# Designing a minibinder for a hotdog fold thioesterase

The target is a hotdog fold thioesterase from Actinomycetes.

Target sequence: MTEELPVAQSVRTMLEGDRTCELLGIQVEFAKDGQSRATMRVRPDMVNGHAIVHGGLVFSLADTTFACAVNSYGPPVVTASADVTYLRPGSLGDVLVAEAVTRARRGRSLVCDVTVRCGEEIIAEFRGRGAQLKDDRGRPGG

Starting binder: DDDDDDEEDLRDLYLRDAYDFIRIIARIYRRYKRDNGDGGDDDDAAARRAVLRLLRHAQAYFNQYARYANS

All structures and outcomes here are computed predictions, not measurements.

## Design 1

Problem: How does R31H stack up against the starting binder on predicted binding?

Solution: Roughly level, so the start remains the running best. On binder helix 1, Arg31 sits near the target's like-charged Arg43. Histidine removes that pairing and hydrogen-bonds to target Asp45, without evident benefit.

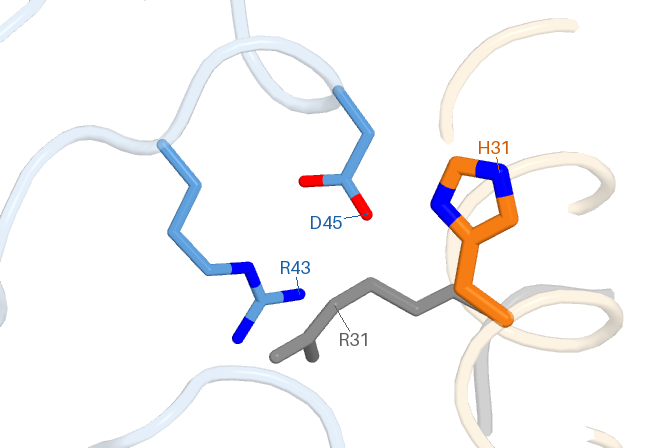
R31H near target Arg43 and Asp45, with the old side chain gray, the new one orange and target residues blue. These views use one predicted model apiece and draw its polar contacts as dashes; the discussion ignores those that don't recur across predictions.

## Design 2

Problem: Going by predicted binding, would I regret ordering I28W?

Solution: Probably; it gets far worse. Binder Ile28 nestles against target Leu23, Leu24, Asp45 and Leu57. With tryptophan, the binder cannot be placed reliably, suggesting too little room in this largely hydrophobic patch.

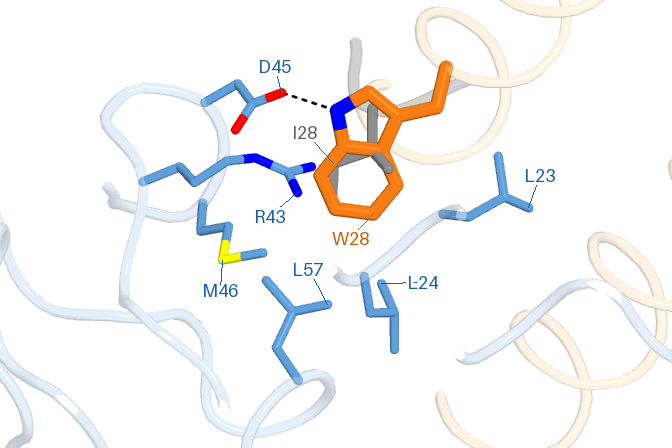
I28W among target Leu23, Leu24, Asp45 and Leu57.

## Design 3

Problem: True or false: R53Q/H57S is predicted to bind less tightly than the running best.

Solution: False; they are roughly equal. On helix 2, binder Arg53 forms salt bridges with target Asp18 and Asp63, and binder His57 hydrogen-bonds to target Ser60 and Asp63. Their replacements only graze the surface. New hydrogen bonds from binder Tyr32 to target Arg19 and Glu22 may compensate.

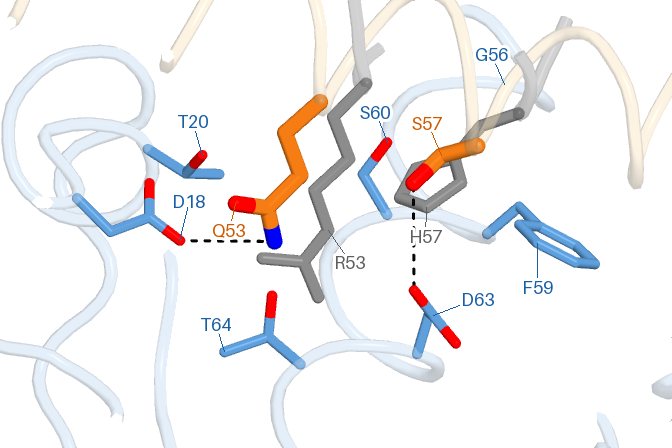
R53Q/H57S facing target Asp18, Ser60 and Asp63.

## Design 4

Problem: True or false: R27Y weakens predicted binding.

Solution: True, greatly. Binder Arg27 hydrogen-bonds to the backbone of target Asp45 and Val47. The tyrosine variant has no dependable docked position, perhaps because a rigid ring cannot reproduce arginine's bonding geometry.

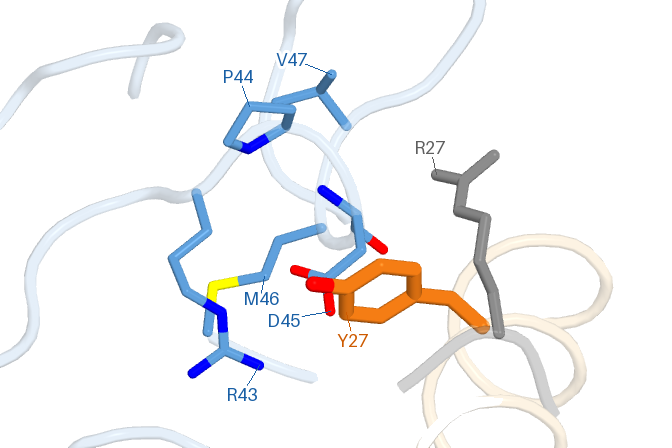
R27Y laid onto the earlier pose, beside target Asp45 and Val47.

## Design 5

Problem: Does I24E reduce the binder's predicted affinity?

Solution: Yes, it does. Binder Ile24 rests against target Met46 and His54, and glutamate leaves the binding arrangement uncertain. Burying a charge there is probably costly.

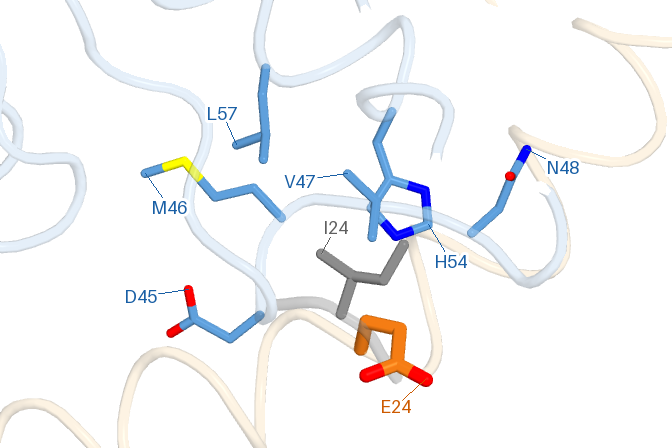
I24E near target Met46 and His54.

## Design 6

Problem: Which tag fits A50G on predicted binding: better, worse or tie?

Solution: Better by a wide margin, making it the running best. Binder Ala50 leans on target Arg19, whereas glycine hardly touches it. Nearby, binder Ala46 gains a backbone-to-backbone hydrogen bond with that arginine, and binder Ala47 packs against it. Removing a methyl group seems to let helix 2 settle closer.

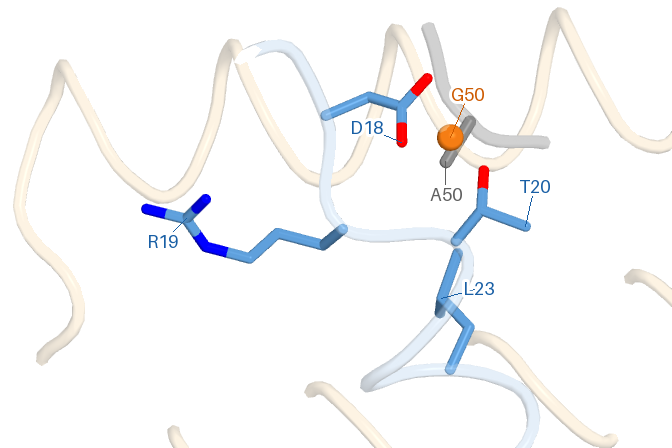
A50G opposite target Asp18, Arg19, Thr20 and Leu23.

## Design 7

Problem: How does D43L/A47P compare with the running best on modelled binding?

Solution: Far behind it. The binder loses its Asp43 salt bridge to target Arg19, and leucine finds no lasting contact. Binder Pro47 still touches that arginine but may distort helix 2. Either replacement could be responsible.

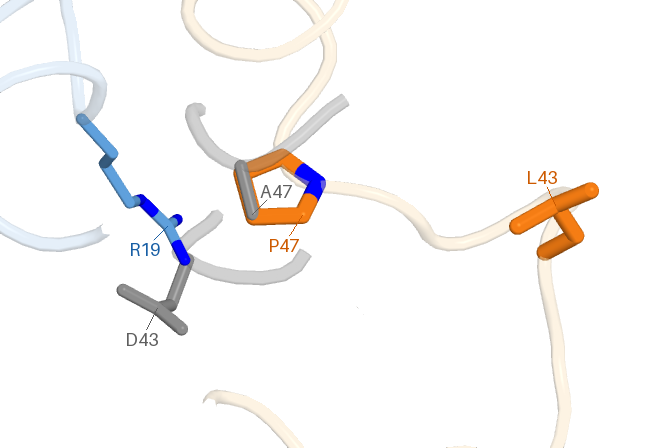
D43L/A47P around target Arg19.

## Design 8

Problem: Would predicted binding make me regret ordering Y14F/R49K?

Solution: Not really; it is about unchanged, and the pair is not kept. Binder Tyr14's contacts with target Gly55 and Tyr86 disappear, so they look dispensable. Binder Lys49 preserves arginine's hydrogen bond to the backbone of target Gly17.

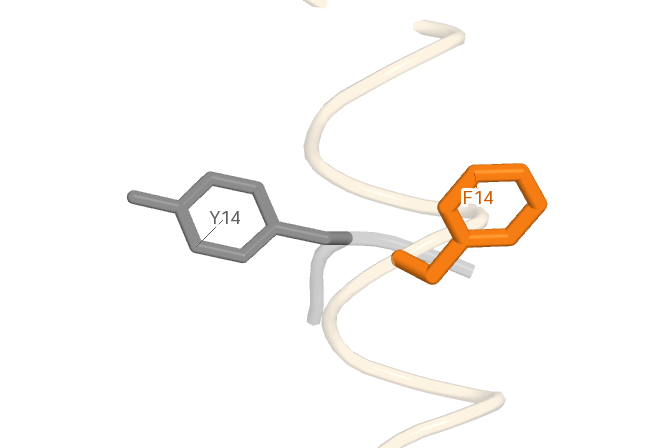
Y14F, with the old binder laid onto the new pose and no target residue close enough to draw.

## Design 9

Problem: True or false: D17Q/A46K is expected to bind less tightly than the running best.

Solution: False; it is predicted to bind more tightly, and both replacements join A50G in the running best. Binder Gln17 keeps the backbone hydrogen bond to target His54 and adds a side-chain bond. Binder Lys46, though near the target's positive Arg19, reaches target Glu16 with a salt bridge and a bond to its backbone. Binder Arg31 also pairs with target Asp45. Either replacement may contribute.

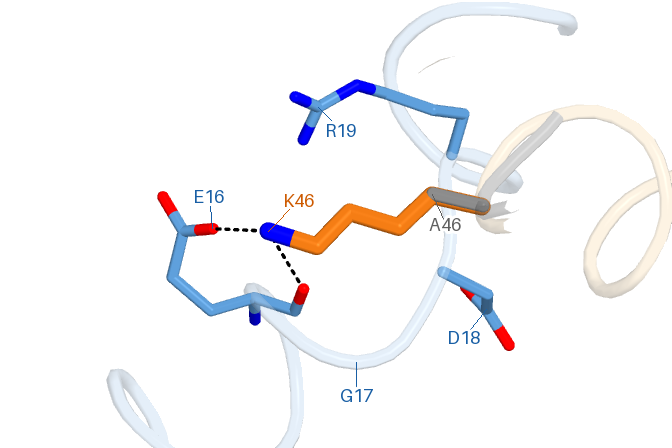
A46K beside target Glu16, Asp18 and Arg19.

## Design 10

Problem: True or false: G50P makes for a weaker binder in the prediction.

Solution: True, much weaker. Proline presses on target Arg19, Thr20 and Leu23, which glycine only brushes, and binder Lys46 loses its bond to the backbone of target Glu16. Added bulk or a bent helix probably spoils the close approach.

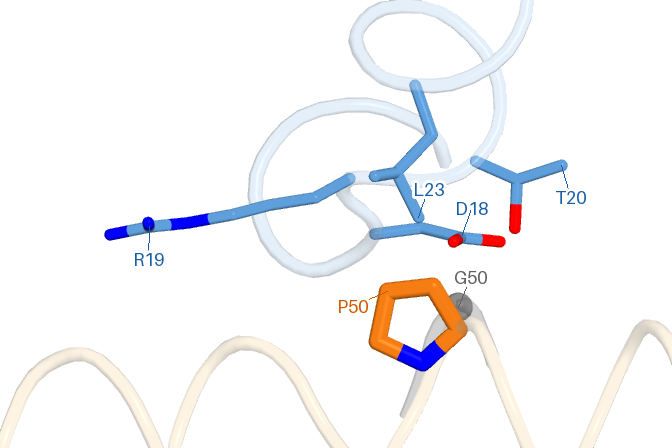
G50P against target Arg19, Thr20 and Leu23.

## Design 11

Problem: Does A47S/R53A reduce computed affinity?

Solution: Yes, it reduces it. Binder Ser47 keeps alanine's contact with target Arg19, but binder Ala53 gives up the salt bridges to target Asp18 and Asp63. That loss may matter, although R53Q/H57S tolerates it in Design 3, so the serine could share the blame.

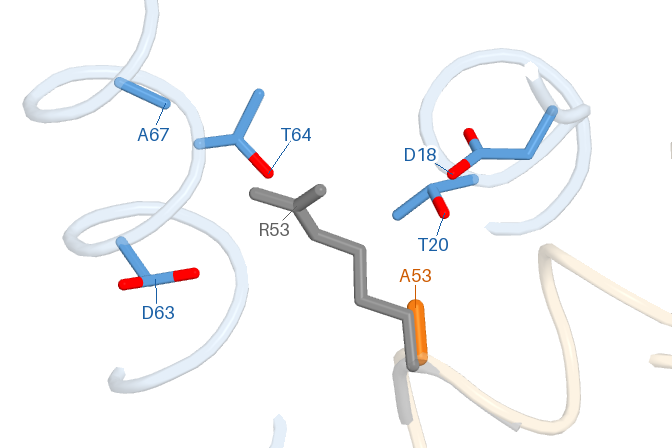
R53A facing target Asp18, Thr20 and Asp63.

## Design 12

Problem: Is predicted binding for Y32W better, worse or a tie?

Solution: Worse. Binder Tyr32 lies across target Arg19, Glu22 and Leu23, while tryptophan retains only the leucine contact. The larger ring apparently fits this surface less well.

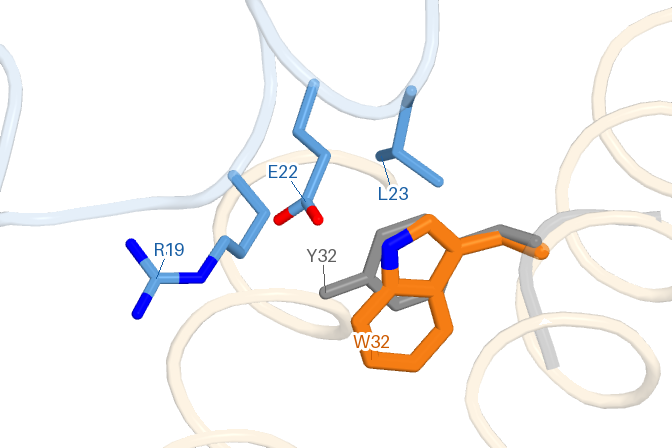
Y32W by target Arg19, Glu22 and Leu23.

## Design 13

Problem: Where does I24Y/K46A stand against the running best on predicted binding?

Solution: Far behind it. Binder Tyr24 gains a hydrogen bond to target Arg43, but binder positions 17, 21 and 24 all lose contacts with target His54, suggesting that the ring displaces helix 1. Binder Ala46 also forfeits lysine's links to target Glu16, so the causes cannot be separated.

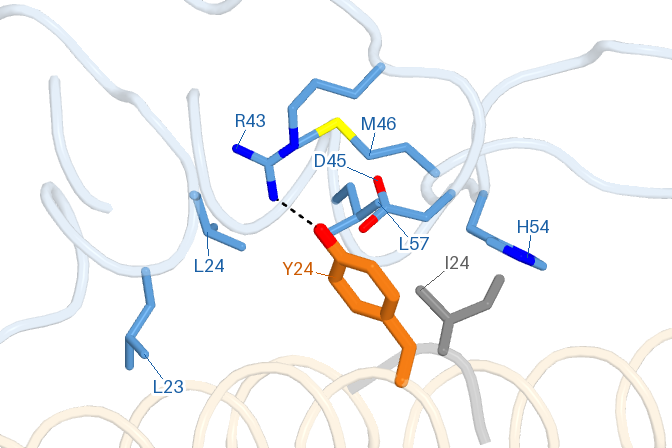
I24Y among target Arg43, Met46, His54 and Leu57.

## Design 14

Problem: On modelled binding, is R27P/Y61N an order I would regret?

Solution: Probably; it gets worse. Binder Pro27 loses arginine's bonds to the backbone of target Asp45 and Val47, and may kink helix 1. Binder Asn61 trades tyrosine's contacts with target His54 and Gly56 for a hydrogen bond to target Tyr86. Both changes could hurt.

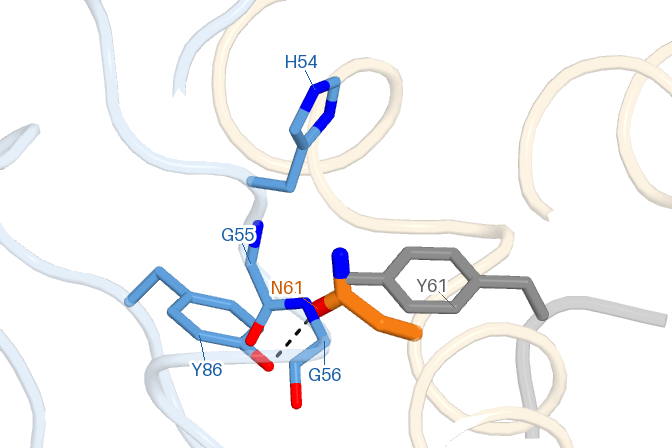
Y61N near target His54, Gly56 and Tyr86.

## Design 15

Problem: True or false: L54R is modelled to bind less tightly than the running best.

Solution: True, far less. Binder Leu54 meets target Leu24, and with arginine no convincing complex emerges. A long, charged side chain likely suits this hydrophobic spot poorly.

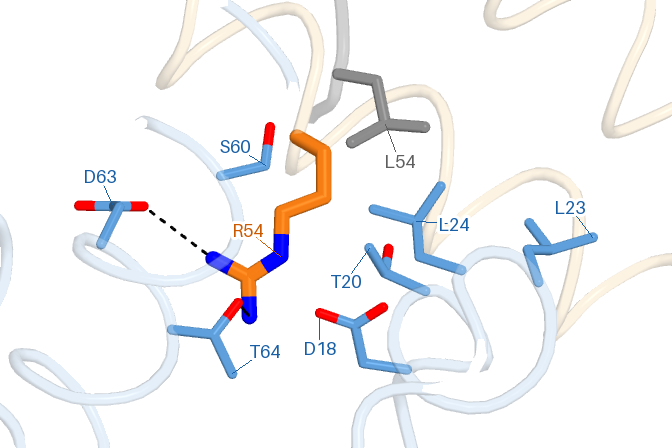
L54R near target Thr20, Leu23 and Leu24.

## Design 16

Problem: True or false: K46T weakens expected binding.

Solution: True, it does. Threonine keeps the contacts with target Asp18 and Arg19, even adding a hydrogen bond to the latter, but loses target Glu16. This lone replacement suggests that lysine's reach to that glutamate is useful.

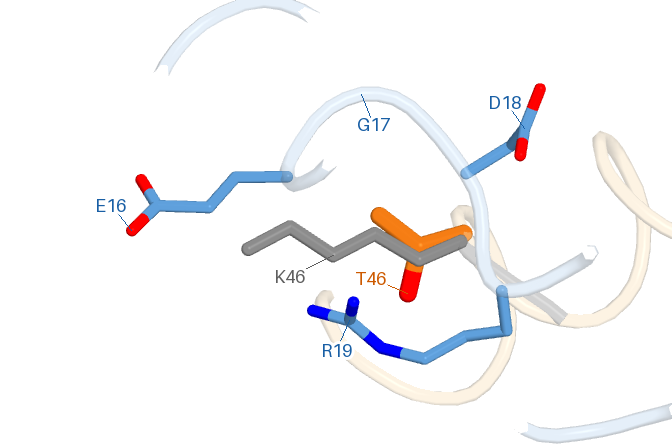
K46T beside target Glu16, Asp18 and Arg19.

## Design 17

Problem: Does Y32M lower predicted affinity?

Solution: Yes, sharply. Methionine touches target Arg19, Glu22 and Leu23 just as tyrosine does, so local contacts do not explain the drop. The cost may be indirect: binder Asp43 and Lys46 lose their respective salt bridges to target Arg19 and Glu16.

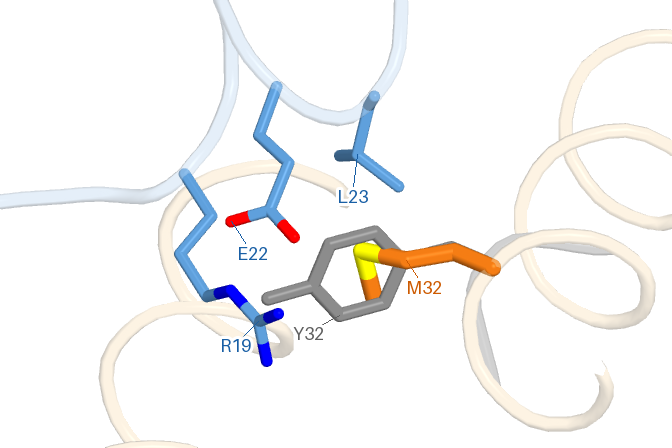
Y32M by target Arg19, Glu22 and Leu23.

## Design 18

Problem: How would you tag Q17S/R27L on predicted binding: better, worse or tie?

Solution: Worse, by a lot. Binder Gln17 hydrogen-bonds to target His54, and binder Arg27 to the backbone of target Asp45 and Val47. The variant's placement is too uncertain to read contacts from, but serine is shorter than glutamine, and leucine's side chain cannot hydrogen-bond.

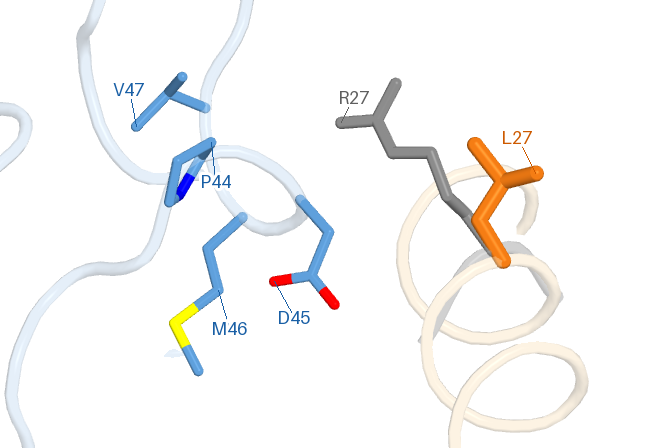
R27L laid onto the earlier pose, beside target Asp45 and Val47.

## What this target wants

The overall best is Design 9, carrying D17Q/A46K/A50G. It is predicted to bind far better than the start, with a confidently modelled interface.

Final binder: DDDDDDEEDLRDLYLRQAYDFIRIIARIYRRYKRDNGDGGDDDDAKARRGVLRLLRHAQAYFNQYARYANS

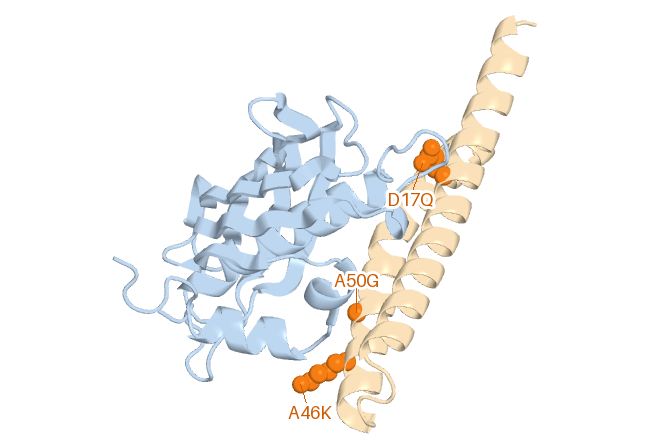
The final complex, with the target pale blue, the binder pale orange and D17Q/A46K/A50G as orange spheres.

On binder helix 1, the predictions favor compact hydrophobic side chains at 24 and 28, against the target patch around Leu23, Met46 and Leu57. They prefer binder Tyr32 to tryptophan or methionine, and every design lacking the binder's Arg27, which bonds to the target backbone, fares worse. Binder Gln17, Phe21 and Tyr61 surround target His54, though none is tested alone.

On helix 2, the clearest predicted gain is glycine at 50, which seems to allow a close fit at target Arg19. Binder Leu54 supplies hydrophobic contact, and binder Lys46 reaches target Glu16. Binder Asp43 and Arg53 also meet opposite charges, although their evidence comes from paired replacements and is mixed for position 53.

The predictions argue against charges at binder positions 24 and 54, a bulky ring at 28 and perhaps 24, and proline within these helices.